A nanobody against a winged helix-turn-helix regulator

The starting design is a 116-residue nanobody modelled against a winged helix-turn-helix transcriptional regulator from Bacillaceae. Both chains are numbered sequentially.

Target: MAHPYENMNKYWTDIYYHLHYEHKEKLTHQTIRILQHIEKTSQTGINELAEKMDVSQNTASEHVKRLMTKKYVRKQRDVVDERKVILTLTELGQEVLYRNTSLDEEKLQAIMEKLEERDQKKILEGLQLLSEAVQHVRPN

Starting binder: EVKLVESGGGLVQPGGSLRLSCAASGSVFSLYDMGWYRQTPGKQRDLVADITIDGDAFYGDSVKGRFTISRDNTKNTVYLQMNSLKPEDTAVYYCYGDLFFWREYWGQGTQVTVSS

Predicted structure:
């Protein structure tokens, strides 16, 4: 194989394409990344989000407004500095993020059970190794 | 490898219309959200419109009601119909593609100029 990392992208997109939850929410991938960022970052403000996305503050505000209207995100004042507004996910936002970033466990179980047990272990161990390895990489 | 090529920019009078096209290379176009940003010199990029693989469209506040985004997955192409153009719409318009929330691709941009 001349391009193993390109094949990994193909494998991952094939897997996700067939095994993801049915997405009933009308969200773009860009807004899903915003939800991920808010979940993984303890102090997300509008200015920080605009910088992270490399867009104007107006565009970042437009995305946040849409997510607040859908009740996926809420604004809170910082406890220490009440002039600062931080963004947090609602319970609904967390559920939507999970469904849009995860494989459907029922579909996944059905496929895995068709494989030999040692192949199930290989898949799990391979994914676990990569998941552990990325913990030392700063998220984008 | 994805390459995005914009076309359809140019000079137009206020109140006029233009249609931008963005052709994508690559076999996975159907997995991309697609869209348009615009940028004027010295400013950061502003969202113009984006559209999901299923055809759900979203617009920046300044263009809502005047611009329409659409896509043709059989031609690997996204379109931006711009009506009722104003001088403040003058910018470089960039096509972008967003593969699955983990990778973005950008075109080189096409200039749109609205002046009398």
């Amino acid at each position: 194989m001349a391009h193993p990392y390109e094949n990994m992208n193909k494998y991952w997109t094939d897997i996700y394409y067939h095994l993801h939850y049915e997405h009933k929410e009308k969200l773009t991938h860009q807004t899903i990344r915003i939800l991920q960022h808010i979940e993984k970052t303890s102090q997300t403000g509008i200015n920080e989000l605009a910088e992270k996305m490399d867009v104007s503050q107006n565009t970042a505000s437009e995305h946040v407004k849409r997510l607040m209207t859908k009740k996926y995100v809420r604004k809170q004042r910082d406890v220490v500095d009440e002039r600062k507004v931080i963004l947090t996910l609602t319970e609904l936002g967390q559920e939507v993020l999970y469904r849009n970033t995860s494989l459907d466990e029922e579909k996944l179980q059905a496929i895995m059970e068709k494989l030999e047990e040692r192949d199930q272990k290989k898949i799990l161990e391979g994914l676990q190794l990569l998941s552990e390895a990325v913990q030392h990489v700063r998220p984008n | 490898e994805v390459k995005l090529v914009e076309s359809g920019g140019g000079l137009v009078q206020p109140g006029g219309s233009l249609r931008l096209s963005c052709a994508a290379s690559g076999s996975v176009f159907s997995l991309y959200d697609m869209g348009w940003y615009r940028q004027t010199p010295g400013k950061q990029r502003d969202l113009v419109a984006d559209i999901t693989i299923d055809g759900d469209a979203f617009y920046g506040d300044s263009v809502k009601g005047r611009f329409t985004i659409s896509r043709d997955n059989t031609k690997n192409t996204v379109y931006l119909q711009m009506n009722s153009l104003k001088p403040e719409d003058t910018a470089v318009y960039y096509c972008y593609g967003d593969l699955f929330f983990w990778r973005e691709y950008w075109g080189q941009g096409t200039q749109v100029t609205v002046s009398s």

The nanobody uses both loops and framework. In CDR3, Phe100 rests on target Trp12 and Tyr16, and Phe101 on target Ile32, Gln36 and Thr101, while Asp98 and Glu104 pair with target Arg33. CDR1 and CDR2 meet the target around Thr28, and framework residues 44 to 47 run along target Val55, Ser56 and Thr59. All structures and mutation effects here are computed, not measured.

The first round changes binder tryptophan 102 to phenylalanine, and the variant is predicted to bind much like the starting sequence. Tryptophan only grazes target Asn9 and Arg33, whereas phenylalanine settles against Asn9 and Thr13, to no evident benefit. The starting design remains the parent sequence.

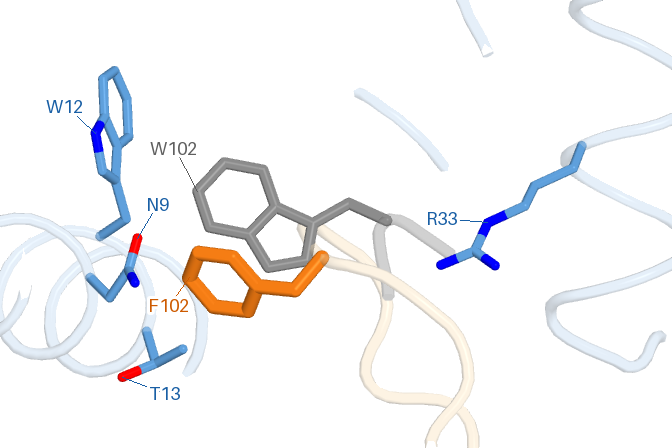
Tryptophan 102 (gray) to phenylalanine (orange), with target Asn9, Trp12, Thr13 and Arg33 in blue. The close-ups each come from a single predicted structure, whose polar contacts are dashed; a bond that most other predictions lack is treated as absent in the text.

In the aspartate 33 to asparagine variant, predicted recognition of the target improves. Aspartate touches target Thr28 and hydrogen-bonds to the His29 backbone; the neutral amide keeps Thr28 but bonds to the Leu27 backbone. The whole pose shifts: binder Phe29 reaches target Thr13 and Tyr17, and binder Tyr37 bonds to target His63, while binder Leu31, Thr52 and Asp56 lose contacts. The gain may owe much to this reseating. The variant becomes the parent sequence.

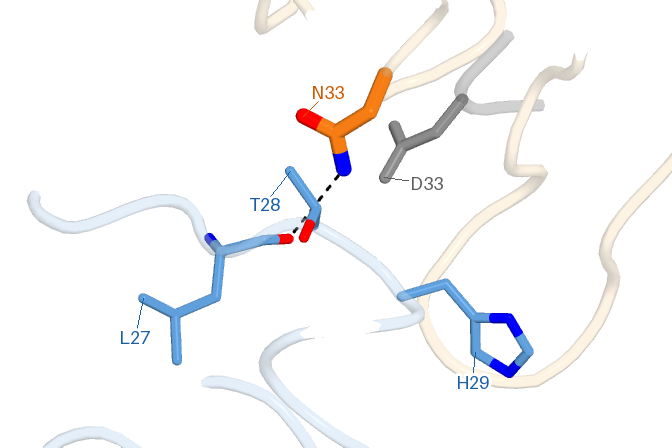
Aspartate 33 to asparagine, beside target Leu27, Thr28 and His29.

Changing phenylalanine 29 to methionine and phenylalanine 100 to tryptophan is expected to make binding less avid. Both phenylalanines lie against target Thr13 and Tyr17, and Phe100 also meets Tyr16. Methionine finds no lasting partner, and tryptophan moves to target His23 and Lys26. Leaving that helix face probably explains the loss, and neither mutation is kept.

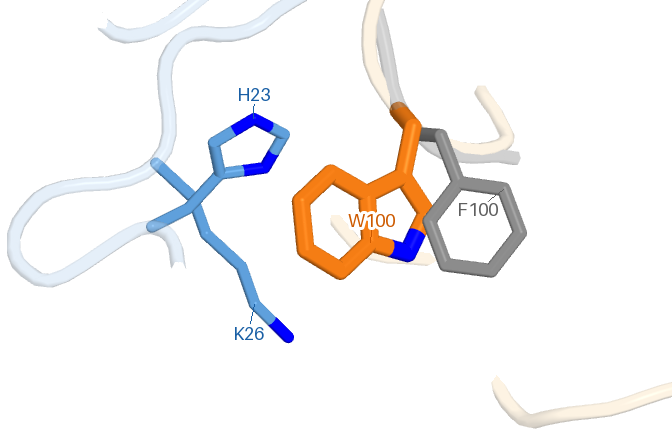
Phenylalanine 100 to tryptophan near target His23 and Lys26, with the old binder superposed on the new pose.

With aspartate 98 to threonine and leucine 99 to phenylalanine, the nanobody is predicted to bind far more loosely. In the parent sequence, which stays, Asp98 hydrogen-bonds to the backbone of target His29, and Leu99 just brushes target Thr13. The variant cannot be placed reliably, so a lost bond or a crowded CDR3 is only conjecture.

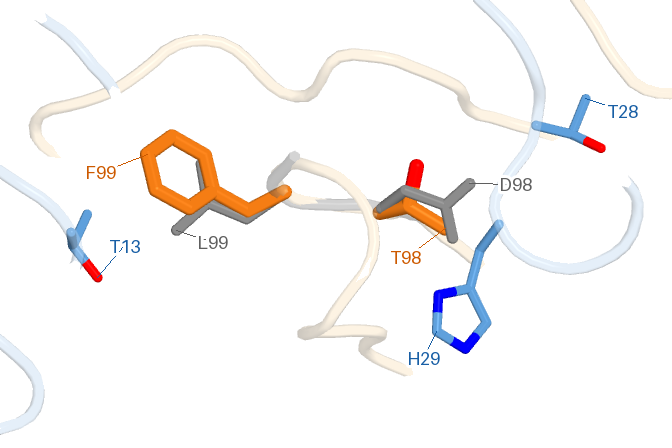
Aspartate 98 to threonine and leucine 99 to phenylalanine, with target Thr13, Thr28 and His29.

The next round applies tryptophan 102 to phenylalanine to the current parent sequence, and predicted recognition is far poorer. Since the pose shifted, Trp102 lies against target Trp12 and Tyr16, a surface the smaller ring may cover badly; no dependable pose emerges. Tryptophan stays. A mutation that is neutral in one pose can be costly in another.

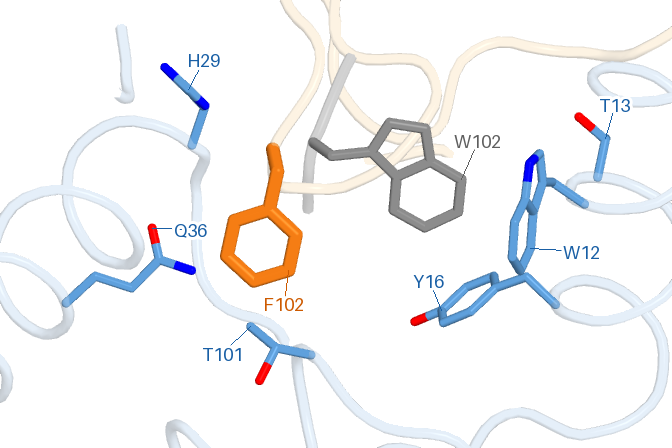
Tryptophan 102 to phenylalanine, with target Trp12, Thr13, Tyr16 and His29.

The phenylalanine 101 to glycine variant is predicted to bind much less avidly. The ring sits among target Tyr16, Ile32 and Thr101, while its backbone bonds to His29. Glycine removes that hydrophobic contact and may also loosen the loop. The variant has no convincing placement and is dropped.

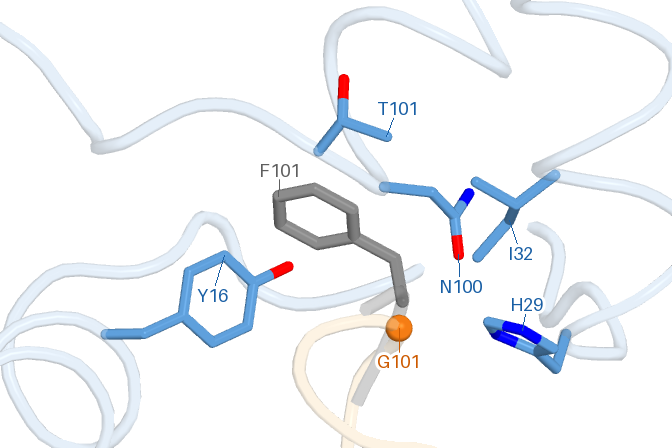
Phenylalanine 101 to glycine, among target Tyr16, His29, Ile32 and Thr101.

With phenylalanine 58 to tyrosine and tryptophan 102 to phenylalanine, binding is expected to be far looser. Phe58 of CDR2 leans on target Glu62 and Arg66, and Trp102 on target Trp12 and Tyr16; the variant's pose is unresolved. Because the mutation at 102 is very costly alone, the round says little about Tyr58. Both are discarded.

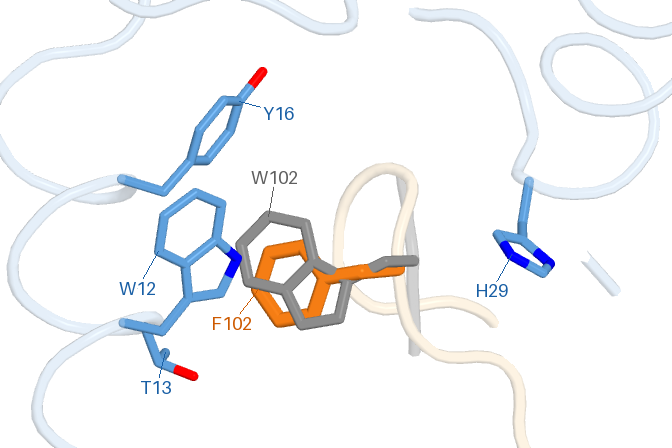
Tryptophan 102 to phenylalanine, shown near target Trp12 and Tyr16.

In the variant with aspartate 54 to asparagine and leucine 99 to valine, predicted recognition is poorer. Binder position 54 has no persistent contact either way, and valine gives up leucine's faint touch on target Thr13. Elsewhere, binder Gln44 loses its hydrogen bond to the target's own Asp54. The local contacts do not explain the decline, and the parent sequence stands.

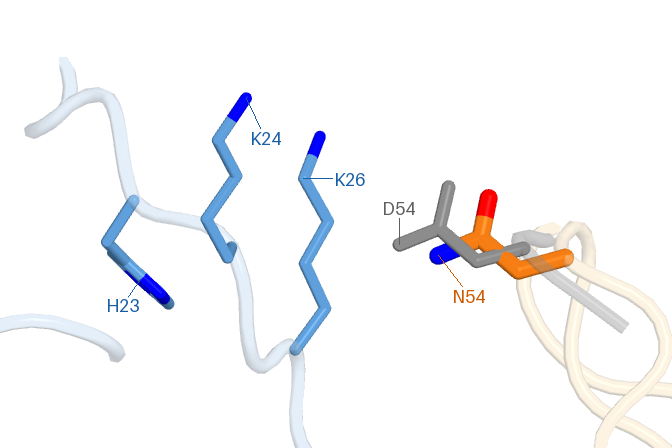
Aspartate 54 to asparagine, with target His23, Lys24 and Lys26.

A variant pairing phenylalanine 29 to tyrosine with phenylalanine 101 to glycine is expected to bind less avidly, and is set aside. Glycine retains the backbone bond to target His29 but none of the ring's packing. Tyr29 keeps target Thr13 and Tyr17 and adds a hydrogen bond to Asp14. The loss is smaller than with glycine alone, suggesting that tyrosine partly compensates.

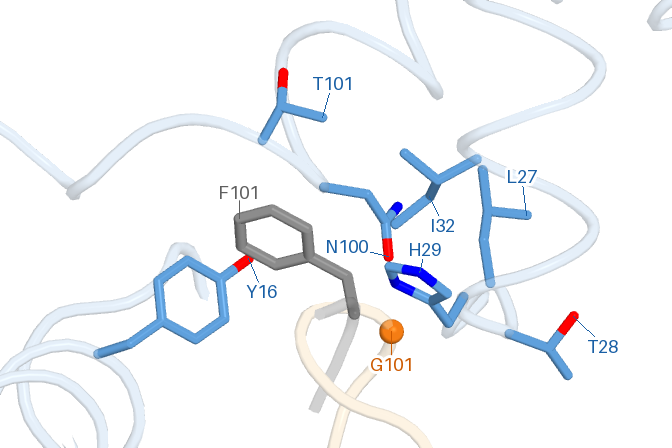
Phenylalanine 101 to glycine, with target Tyr16, Leu27, His29 and Ile32.

With asparagine 33 to aspartate and phenylalanine 101 to glycine, the nanobody is predicted to hold the target far more loosely. The pair removes both the amide that bonds to target Leu27 and the ring beside target Tyr16 and Ile32, leaving no trustworthy pose. Glycine alone also causes a large loss, so the share due to position 33 is unclear. Neither is retained.

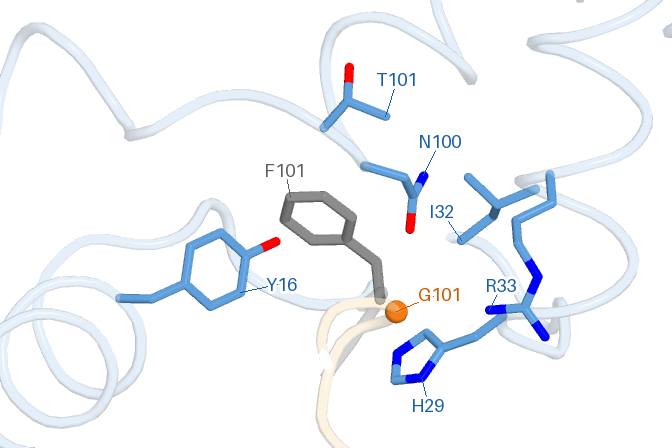
Phenylalanine 101 to glycine, with target Tyr16, His29, Ile32 and Arg33.

In the variant with aspartate 50 to glutamine and glutamate 104 to aspartate, computed recognition falls below that of the parent sequence, which stays. Glutamine trades a salt bridge with target Arg66 for glancing contact with Thr28 and His63, while Asp104 still bonds to target His29. Binder Phe29 and Tyr37 also lose contacts. The missing charge pair is a plausible cause, though it is not tested alone.

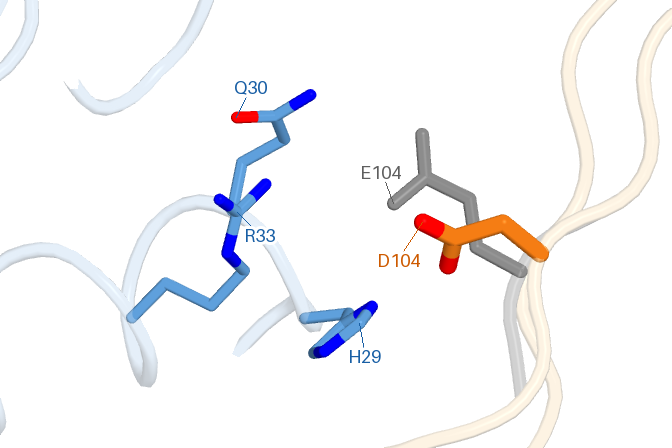
Glutamate 104 to aspartate, beside target His29, Gln30 and Arg33.

The variant with tyrosine 32 to phenylalanine and phenylalanine 101 to tryptophan is predicted to bind more avidly. Position 32 in CDR1 exchanges a hydrogen bond to target His20 for packing against Lys26. Trp101 preserves the contacts with target Tyr16, His29, Ile32 and Thr101, and binder Asp50 gains target Thr28. The larger ring may fill its site better, but either mutation could be responsible. Both enter the parent sequence.

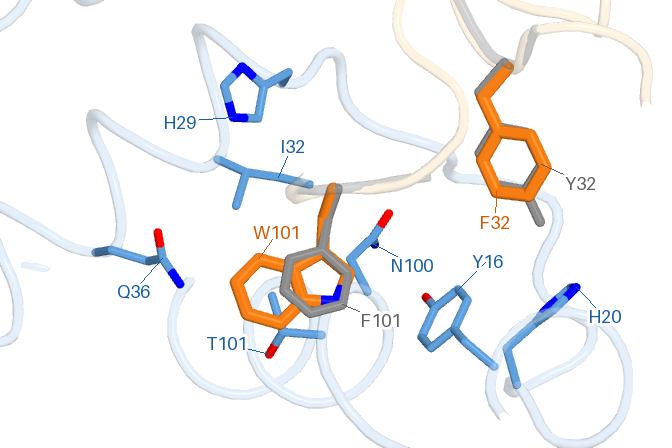
Phenylalanine 101 to tryptophan and tyrosine 32 to phenylalanine, with target Tyr16, His20, Ile32 and Thr101.

With phenylalanine 100 to tryptophan and tryptophan 101 to phenylalanine, modelled binding is far looser. In the parent sequence, Phe100 covers target Thr13, Tyr16 and Tyr17, and Trp101 reaches target Ile32 and Thr101. Swapping the rings yields no credible pose and is rejected. Both variants carrying Trp100 lose ground, hinting at limited room there, although neither isolates it.

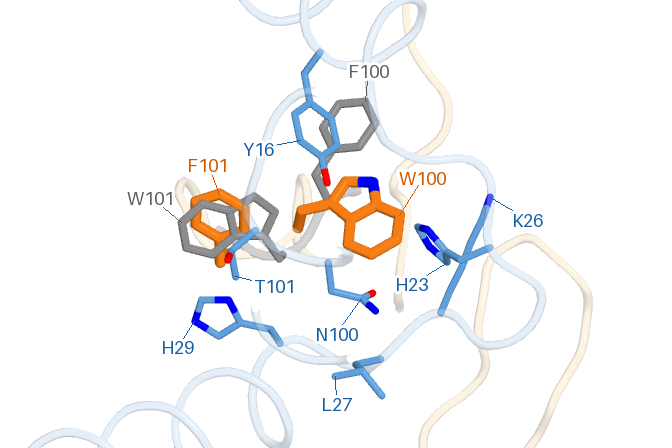
Tryptophan 101 to phenylalanine and phenylalanine 100 to tryptophan, with target Tyr16, His23, Lys26 and His29.

In the phenylalanine 29 to tyrosine variant, predicted recognition improves on the parent sequence. The ring still rests on target Thr13 and Tyr17, and the residue now hydrogen-bonds to Asp14. A hydroxyl suits a carboxylate partner, so the gain probably comes from adding a polar bond without sacrificing packing. The mutation is carried forward.

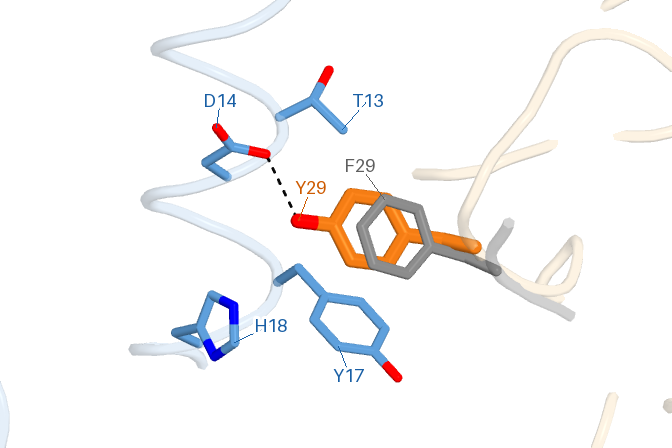
Phenylalanine 29 to tyrosine, with target Thr13, Asp14, Tyr17 and His18.

Changing phenylalanine 32 to tyrosine and threonine 52 to leucine is expected to make binding less avid. Phe32 lies against target Tyr17 and Lys26; tyrosine leaves Tyr17, touches Thr28 and bonds to the Lys26 backbone. Position 52 merely skims the target either way. Despite new contacts elsewhere, binder Asn33 loses its bond to target Leu27, which may outweigh them. The pair is not kept.

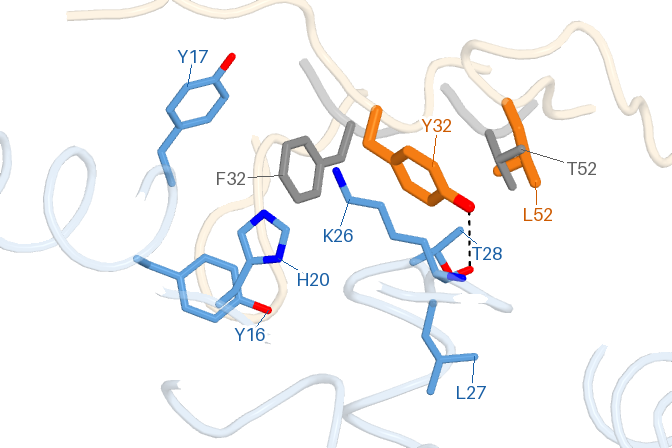
Phenylalanine 32 to tyrosine and threonine 52 to leucine, with target Tyr17, Lys26, Leu27 and Thr28.

The best design carries Tyr29, Phe32, Asn33 and Trp101. It is predicted to bind far better than the start, although confidence in its modelled interface is only moderate.

Final binder: EVKLVESGGGLVQPGGSLRLSCAASGSVYSLFNMGWYRQTPGKQRDLVADITIDGDAFYGDSVKGRFTISRDNTKNTVYLQMNSLKPEDTAVYYCYGDLFWWREYWGQGTQVTVSS

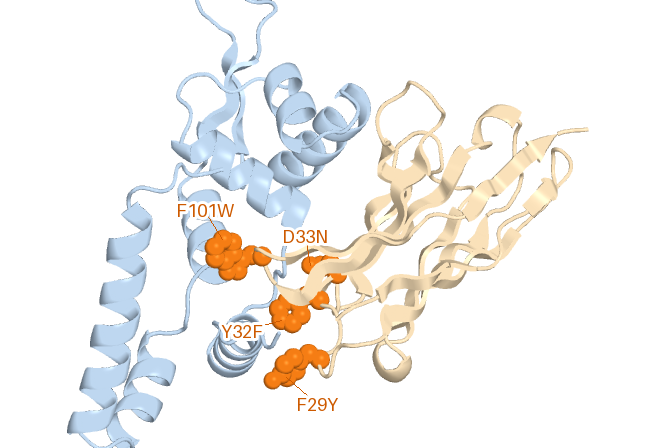
The final complex, with the target pale blue, the binder pale orange and the side chains that differ from the start as orange spheres.

For this target, the predictions favor aromatic side chains along the helix bearing Trp12, Thr13, Tyr16 and Tyr17. The binder supplies phenylalanine at 100, a large ring at 101 that also reaches target Ile32 and Thr101, tryptophan at 102, and tyrosine at 29, which can also bond to target Asp14. Along the target stretch from Lys26 to His29, they favor a neutral amide at binder position 33, accompanied in the best design by Phe32, Asp98 and Glu104. Binder Asp50 pairs with target Arg66, and framework residues 44 to 47, never varied, meet the target from Asp54 to Thr59.

The predictions argue against glycine at binder position 101 and, in this pose, a smaller ring at 102. Less certainly, because they come from paired mutations, they also disfavor tryptophan at 100, methionine at 29 and removing the acids at 50 or 98. Added contacts appear most useful when the existing ones survive.